A phenylalanine at the end of a helix, with a tryptophan and a histidine nearby, marks the site on lumazine-binding protein where this antibody Fv is modelled to sit. Every verdict on binding below comes from a prediction, and the structures too are computed rather than measured.

The target: MEKIMVSDYEAVINVISKYTEGCKVGKSEVMKPAFTENALMYGYLNGQLYDGSINALYGAVDQFGPAPESKTRIDVLSIEGTAATVRVVLEDWHGIAFTDFHNLLKIDGEWKIVAKVFHQY

The starting antibody: VH: QVQLVQSGAEVKKPGASVKVSCKASGYTFTKYWLNWMRQAPGQGLEWMGWIEPKDDYAKYADKFQGRVTFTLDTSISTAYMELSRLRSDDTAVYYCARTELGGTDFGYWGQGTLVTVSS VL: DVVMTQSPLSLPVTLGQPASISCRSSQSVFEINGYSLLHWYLQKPGQSPQLLIYKTSKRASGVPDRFSGSGSGTDFTLKISRVEAEDVGVYYCMQTDFFTPTFGQGTKLEIK

Co-folded model of the target and the binder:
């Protein structure tokens, strides 16, 4: 039975912080290390379902550029062994608000986001 | 100066495949998404999908899912659209277009490629 | 899917007179940084489409100021203050939620 350490919480938050920083500075290369190559994204954007690769997020972030007014909150909901779930609240990303649920795995000692499910307000 | 130059017209039989090329110049190929549209004779524009060249990732319109494939050769700044199992109602002019940064508008279009599917 | 409906589909206009084309969306058009992602294209006879207006009201490079766009939510308008012979062609609106663009069915502008 693996004990969840403070350092695991810190590592998970650090990984998610790459995503939130990438959103703020408008550079996909900043957030890309947080995700696995084949990470998936699901959610409704303006009422239309997106169900596919995280690569669409990278494109959107690069295309719309910096969002200096954006604000984020990171809530680690659970860490269980090698799995974690984190909620991110994102306000004022180019005038849009989101809540994300990020699912992470610890792969070869390193936490990575494997799926993002979002709600657009 | 930005240019998108497409391959020449094609005549195909039903059941065949066609591969249309779109060669980009005058900009950093991997920085911009490319879209594919088509226009049947006398009809409006229809979006087929986009490809993101930086990560070689494509999304296809539901109507074309399973019949269309977008590919790239980044070494020559060229995108390809392949449409399989052609039908007579696939006769159209096919266009590539670049998605502009910050706007999602298509600022530059290829000259179009007529694909005729006839028995 | 977001459906874009243009009206009229055929627009005969007397040279030098104003023209107006309506584009209606089945749901609110996606907005980024306060601009609706609603764009207008002109396809002149025998040519590829060309960008005319982007983000509702911004003129593309080289587009004369007699072209203007306006609107919000579900209702958008392209206006030509004085139609010239070179304005003949088919006008398309296009919305996008970033991932999935859809075109209106087109408005054919002709000189009477």
């Amino acid at each position: 039975m693996e004990k969840i350490m403070v350092s695991d919480y810190e590592a998970v938050i650090n990984v998610i912080s790459k995503y939130t920083e990438g959103c703020k500075v408008g550079k996909s290369e900043v957030m890309k290390p947080a995700f696995t190559e084949n990470a998936l994204m699901y959610g409704y954007l303006n009422g239309q379902l997106y169900d596919g690769s995280i690569n669409a997020l990278y494109g959107a972030v690069d295309q719309f550029g910096p969002a200096p007014e954006s604000k984020t909150r990171i809530d680690v909901l659970s860490i269980e062994g090698t799995a974690a779930t984190v909620r991110v609240v994102l306000e004022d990303w180019h005038g849009i608000a989101f809540t994300d649920f990020h699912n992470l795995l610890k792969i070869d000692g390193e936490w990575k986001i494997v799926a993002k499910v979002f709600h657009q307000y | 100066q930005v240019q998108l130059v497409q391959s020449g017209a094609e005549v195909k039989k039903p059941g065949a495949s066609v591969k249309v090329s779109c060669k980009a110049s005058g900009y950093t190929f991997t920085k911009y998404w490319l879209n594919w549209m088509r226009q049947a004779p006398g009809q409006g524009l229809e979006w087929m999908g986009w490809i993101e060249p930086k990560d070689d990732y494509a999304k296809y319109a539901d109507k074309f899912q399973g019949r269309v494939t977008f590919t790239l050769d980044t070494s020559i700044s060229t995108a390809y659209m392949e449409l399989s199992r052609l039908r007579s109602d696939d006769t159209a002019v096919y266009y590539c277009a670049r998605t502009e940064l910050g706007g999602t508008d298509f600022g530059y279009w290829g000259q179009g490629t007529l694909v005729t599917v006839s028995s | 899917d977001v459906v874009m409906t243009q009206s009229p589909l055929s627009l005969p206009v007397t040279l030098g007179q104003p023209a107006s084309i309506s584009c209606r969306s089945s749901q609110s058009v996606f907005e980024i940084n306060g601009y609706s992602l609603l764009h207008w294209y002109l396809q002149k006879p025998g040519q590829s489409p060309q960008l005319l207006i982007y983000k509702t009201s911004k003129r593309a490079s080289g587009v004369p100021d007699r072209f203007s766009g306006s609107g919000s939510g579900t209702d958008f308008t392209l206006k030509i203050s004085r139609v010239e012979a070179e304005d003949v062609g088919v006008y398309y609106c296009m919305q996008t939620d970033f991932f999935t663009p859809t075109f209106g069915q087109g408005t054919k502008l002709e000189i009477k």

Numbering runs sequentially along each chain. Antibody residues are always marked heavy or light, and unmarked ones, like that phenylalanine, F64, are the target's. Each design is made from the best so far, called the template.

Heavy Y57 hydrogen-bonds to Y50 and the S53 backbone and lies against N55, while light I32 rests on F64, H94 and I96. Suppose heavy Y57N and light I32P were introduced: what would happen to binding? It would probably weaken sharply. No reliable pose emerges. Losing the aromatic ring or constraining the light loop with proline could each be responsible.

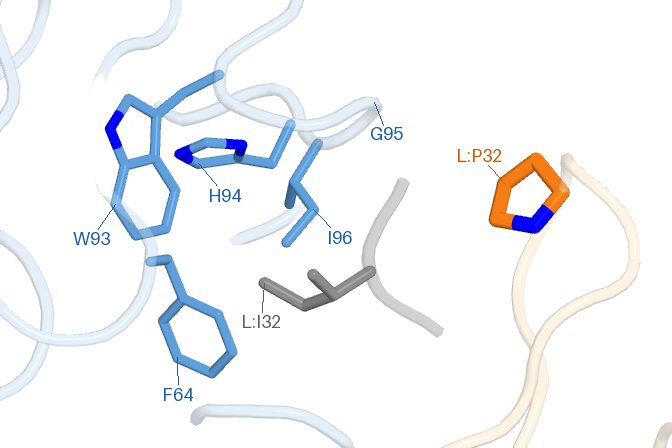
Light I32P, laid onto the earlier pose near target F64, W93, H94 and I96, with the old side chain gray, the new one orange and the target's residues blue. These views use one predicted model apiece and draw its polar contacts as dashes; the text goes by what most predictions agree on, which may be fewer bonds.

Heavy D55 forms a salt bridge with K32, the light S28 backbone bonds to N46, and light F30 lies against L45, N46 and I96. Would heavy D55S, light S28A and light F30W tighten or loosen the grip? Loosen it greatly, the prediction says. The antibody cannot be placed with confidence, but serine cannot keep a salt bridge, and tryptophan may fit poorly where phenylalanine sits.

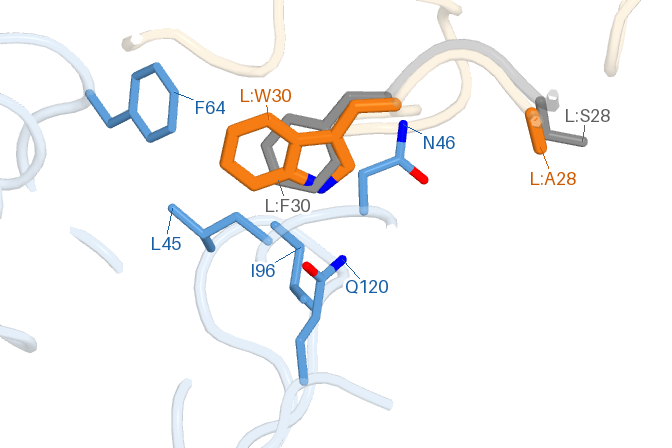
Light F30W and light S28A, with target L45, N46, F64 and I96.

Heavy K54 pairs with D62 and hydrogen-bonds to target S28, though it lies near the like-charged K32. Light F99 touches L45, Y50 and A56. What's the binding outcome of heavy K54S with light F99S? A large predicted reduction. There is no trustworthy structure to inspect, but the serines remove both a charge and a broad nonpolar surface, and either loss could matter.

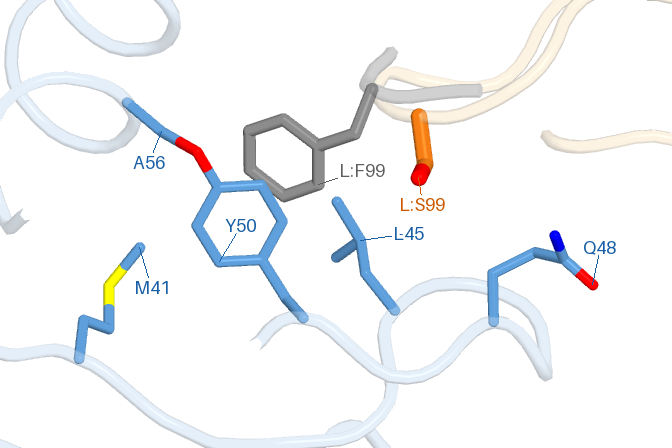
Light F99S beside target M41, L45, Y50 and A56.

Heavy Y57D replaces the ring beside Y50, S53 and N55, and light Q27H replaces a glutamine that hydrogen-bonds to Q48 and the N46 backbone. Is the predicted effect on affinity positive, negative or null? Negative. Heavy D57 bonds to N55 but no longer reaches Y50 or S53, and light H27 only grazes Q48. Both positions give up hydrogen bonds, a plausible cost, and the bridge from heavy K54 to D62 also goes.

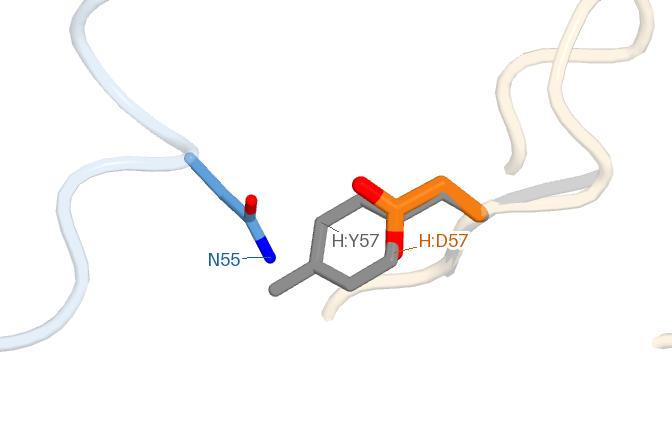
Heavy Y57D beside target N55, with the old binder laid onto the new pose.

Suppose heavy D55E, light N33D and light F99W came in together. The old residues respectively pair with K32, hydrogen-bond to H94, and cover L45, Y50 and A56. What would happen to binding? It would likely improve, and this design becomes the template. Heavy E55 keeps the salt bridge, light D33 keeps its bonds to H94, and light W99 extends to A60. The larger ring may cover this nonpolar patch better, or aspartate may suit the histidine, but their shares cannot be separated.

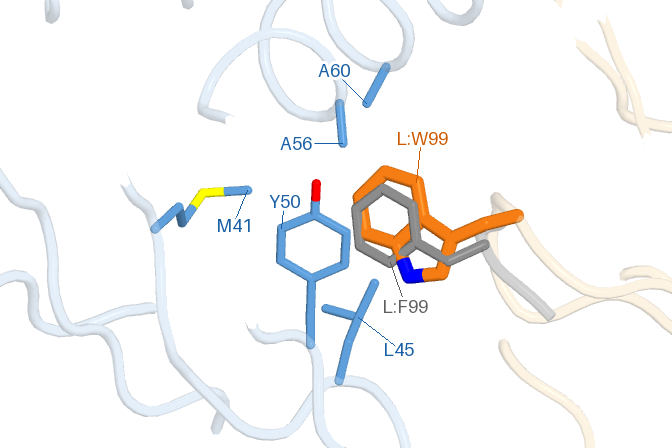
Light F99W among target M41, L45, Y50, A56 and A60.

Heavy T99 only brushes Q63, and light S28 bonds to N46 through its backbone. Would heavy T99H and light S28T tighten or loosen the grip? Neither, likely, so the template stays. The histidine remains at the fringe of Q63, and threonine makes the same bond as serine. A backbone hydrogen bond can often survive a change of side chain.

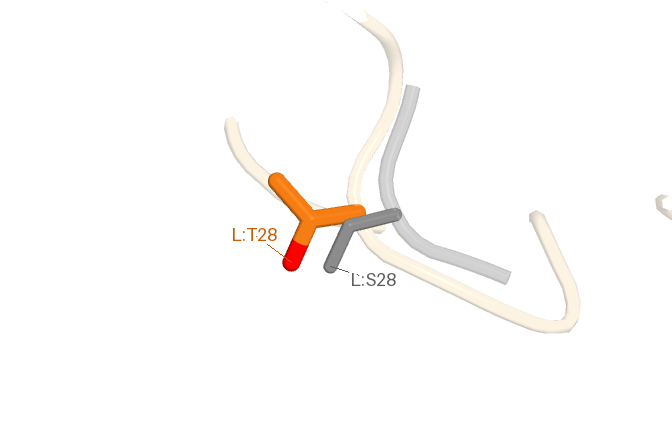
Light S28T, with no target residue close enough to be drawn.

In the template, heavy K54 pairs with E29, light F30 covers L45, N46 and I96, and light D33 holds H94. What comes of heavy K54N, light F30A and light D33S? A steep drop in predicted binding, with no dependable pose. Alanine cannot fill the space of a phenyl ring, which makes it a suspect, although the other substitutions each remove a charge from the interface.

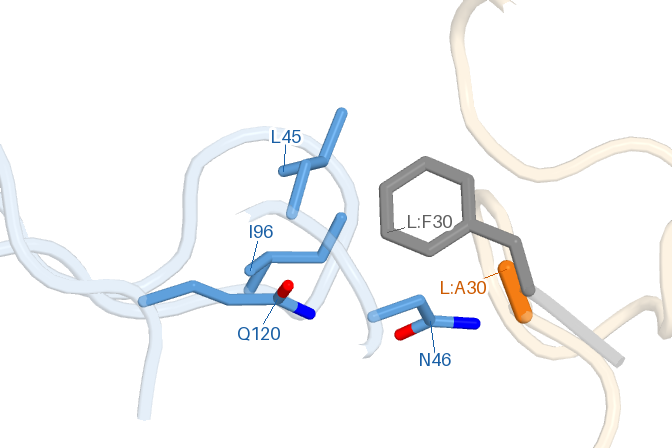
Light F30A near target L45, N46, I96 and Q120.

Heavy L101 skims D62 and Q63, while heavy G102 bonds to Q63 backbone to backbone. Is the effect of heavy L101F and heavy G102I on affinity positive, negative or null? Negative, as modelled. The phenylalanine finds little to touch, and the isoleucine reaches F64 but loses the backbone bond. Glycine may permit a loop shape that a branched residue resists.

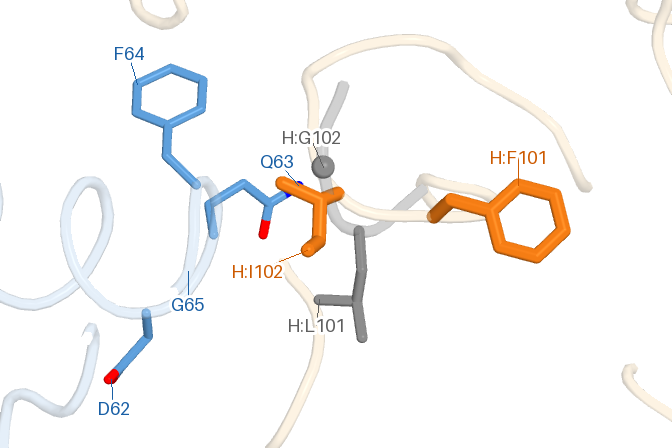
Heavy G102I and heavy L101F along target D62, Q63, F64 and G65.

Suppose light F30I, light D33T and light D97S were introduced, changing the ring on L45, N46 and I96, the partner of H94, and an aspartate at the margin of L45 and Q48. How would binding respond? It would probably become much weaker. The pose is too uncertain to read. Light F30 has now been replaced in three badly faring designs, which suggests a need for phenylalanine, though it never changes alone.

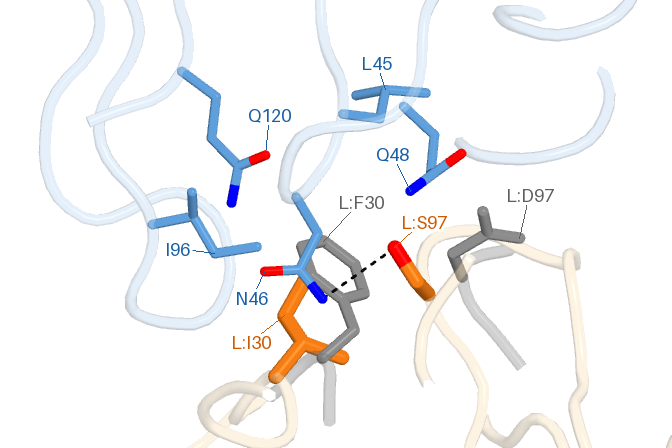
Light F30I and light D97S, with target L45, N46, Q48 and I96.

Heavy K31 has no lasting contact with the target, while light F98 touches L45, A60, F64 and W93. What's the binding outcome of heavy K31E with light F98L? A predicted improvement, and both enter the template. Leucine keeps only L45 and F64, and the glutamate also stays off the target. Elsewhere, heavy W50 meets A56 and heavy K54 returns from E29 to D62. A small resettling or the charge reversal might help, but the contacts give no clear explanation.

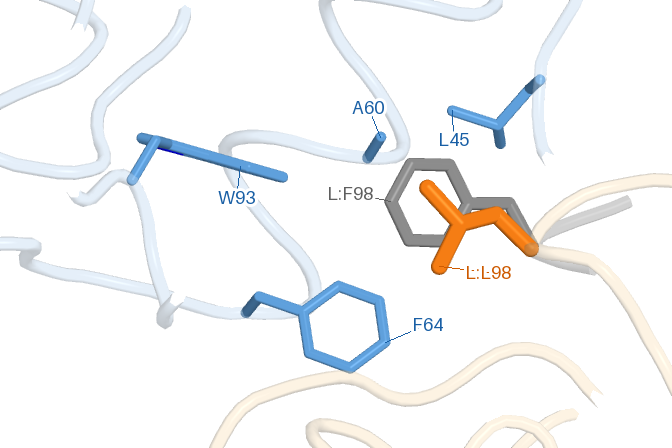
Light F98L against target L45, A60, F64 and W93.

Heavy E52 leans on N55, heavy F106 makes no steady contact, and light L98 touches L45 and F64. Would heavy E52Q, heavy F106L and light L98F tighten or loosen the grip? Probably neither, and none is kept. The restored ring regains A60 and W93, while heavy Q52 only grazes the helix. This hints that leucine in place of phenylalanine is not the whole reason for the previous gain.

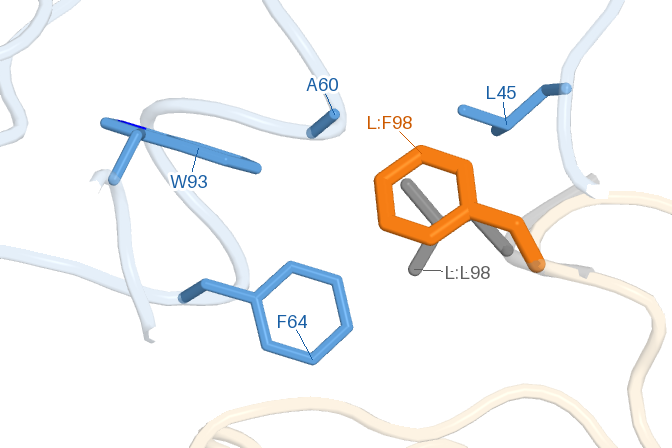
Light L98F against target L45, A60, F64 and W93.

Light Q27 bonds to the N46 backbone, and light I32 nestles among F64, W93, H94 and I96. Is the effect of light Q27T and light I32H on computed affinity positive, negative or null? Strongly negative. Threonine loses touch with the target. Histidine hydrogen-bonds to H94 and the F64 backbone but gives up W93 and I96, so new polar bonds may be a poor trade for nonpolar packing here.

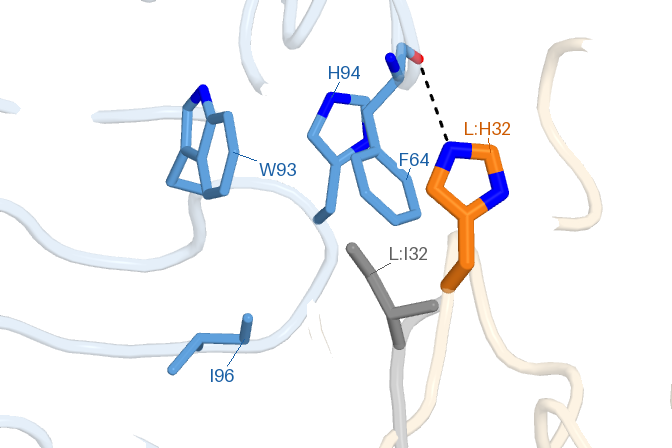
Light I32H among target F64, W93, H94 and I96.

Heavy Y57 lies along S53 and N55, heavy T104 touches F64, and light W99 spans M41, L45, Y50 and A56. Suppose heavy Y57F, heavy T104G and light W99F were made: what would happen to binding? Probably little change at all, so the template stands. Both phenylalanines lose hydrogen bonds to the target backbone but keep most of the packing, and light L37 meets F64 as heavy G104 lets go. The rings seem to matter more than their polar groups.

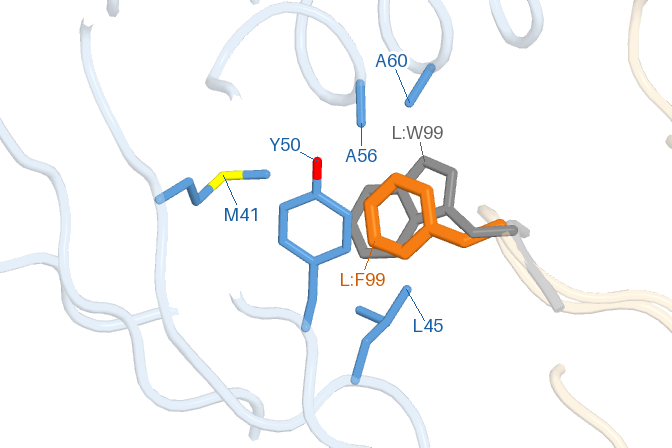
Light W99F beside target M41, L45, Y50, A56 and A60.

Heavy G103 is just within reach of F64, and light W99 adds to its packing a hydrogen bond to the A56 backbone. Would heavy G103F and light W99Y tighten or loosen the grip? Neither is expected, and the template is unchanged. Heavy F103 finds no stable partner. Tyrosine keeps the hydrogen bond and covers L45, Y50, A56 and A60, again suggesting that this patch accepts various aromatic rings.

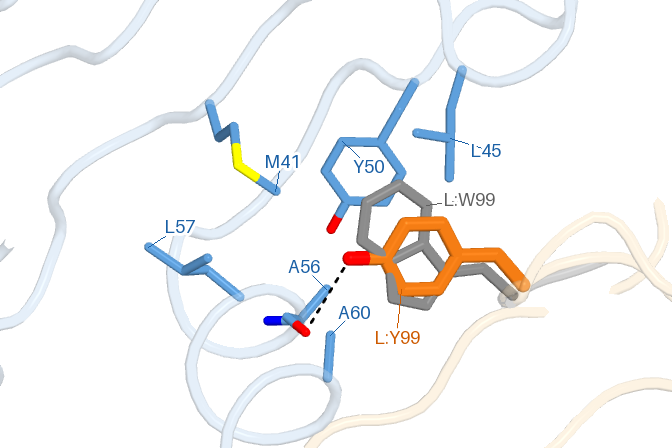
Light W99Y beside target M41, L45, Y50, A56 and A60.

Heavy L101 now rests on Q63, and light L98 on L45 and F64. What's the binding outcome of heavy L101K with light L98I? A computed improvement, which makes this the template. Lysine still lies against Q63 without forming a salt bridge, and isoleucine adds A60. Branching closer to the backbone may fit this nonpolar spot better, though the lysine could also contribute.

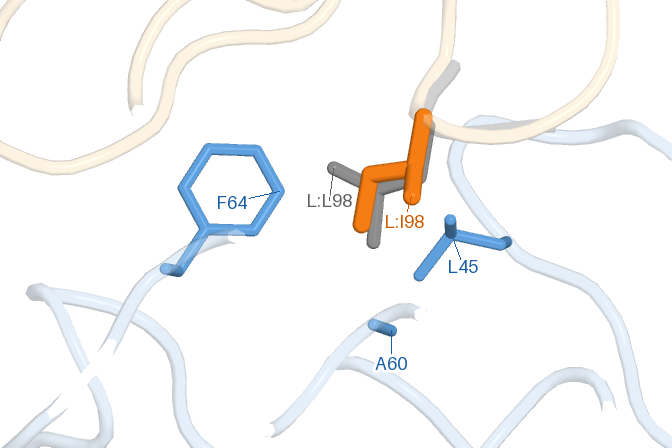
Light L98I near target L45, A60 and F64.

Light I32 touches F64, W93, H94 and I96, and light I98 touches L45, A60 and F64. Is the effect of light I32L and light I98L on affinity positive, negative or null? The prediction is negative. Light L32 loses W93 and I96, and light L98 trades A60 for W93. Since leucine and isoleucine are isomers, shape is the likely cause.

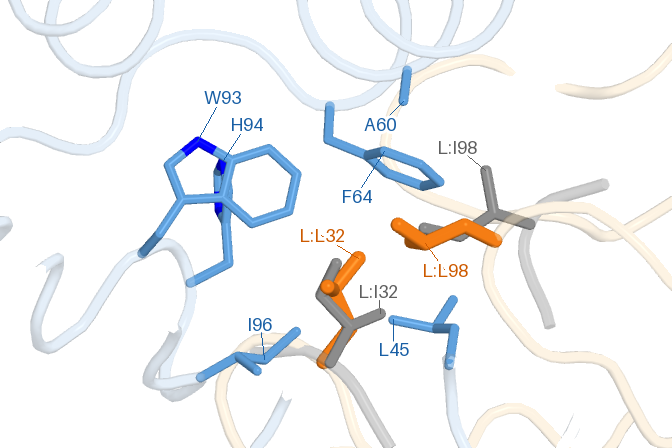
Light I32L and light I98L, with target L45, A60, F64, W93, H94 and I96.

Light E31 hardly reaches I96, next to light I32 in its cluster of F64, W93, H94 and I96. Suppose light E31I and light I32L were introduced: what would happen to binding? It would probably weaken. Light I31 gains no real contact, and light L32 again loses W93 and I96. The same loss in two designs points toward the leucine, without isolating it.

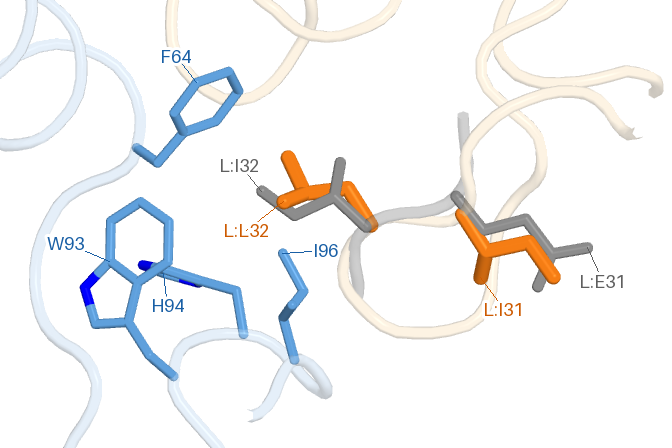
Light I32L and light E31I near target F64, W93, H94 and I96.

The best design overall carries heavy K31E, heavy D55E and heavy L101K, with light N33D, light F98I and light F99W. It is predicted to bind far better than the start, and its modelled interface is confident.

Its sequence: VH: QVQLVQSGAEVKKPGASVKVSCKASGYTFTEYWLNWMRQAPGQGLEWMGWIEPKEDYAKYADKFQGRVTFTLDTSISTAYMELSRLRSDDTAVYYCARTEKGGTDFGYWGQGTLVTVSS VL: DVVMTQSPLSLPVTLGQPASISCRSSQSVFEIDGYSLLHWYLQKPGQSPQLLIYKTSKRASGVPDRFSGSGSGTDFTLKISRVEAEDVGVYYCMQTDIWTPTFGQGTKLEIK

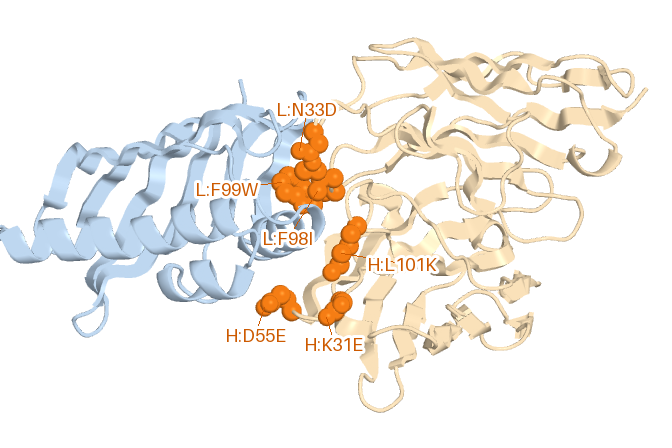
The whole final complex, with the target pale blue, the binder pale orange and the side chains that differ from the start as orange spheres.

What the predictions favor for this target is well-fitted nonpolar packing from the light chain, bordered by polar contacts. Because substitutions always come in groups, each preference is an inference. The core is phenylalanine at light 30 over L45 and I96, isoleucine at light 32 among F64, W93, H94 and I96, and a hydrophobic residue at light 98, with isoleucine in the best design. Light 99 calls for an aromatic ring over L45, Y50 and A56, where tryptophan, tyrosine and phenylalanine all appear to serve.

Around that core, the favored designs keep an acid at heavy 55 for K32, lysine at heavy 54 near D62, and an aromatic ring at heavy 57. They also have glycine at heavy 102 for the Q63 backbone, glutamine at light 27 for N46, and aspartate or asparagine at light 33 for H94. The predictions argue against replacing interface rings with small or polar residues, removing those charge pairs, adding bulk at heavy 102, or exchanging light F30 or light I32, even for a close chemical relative.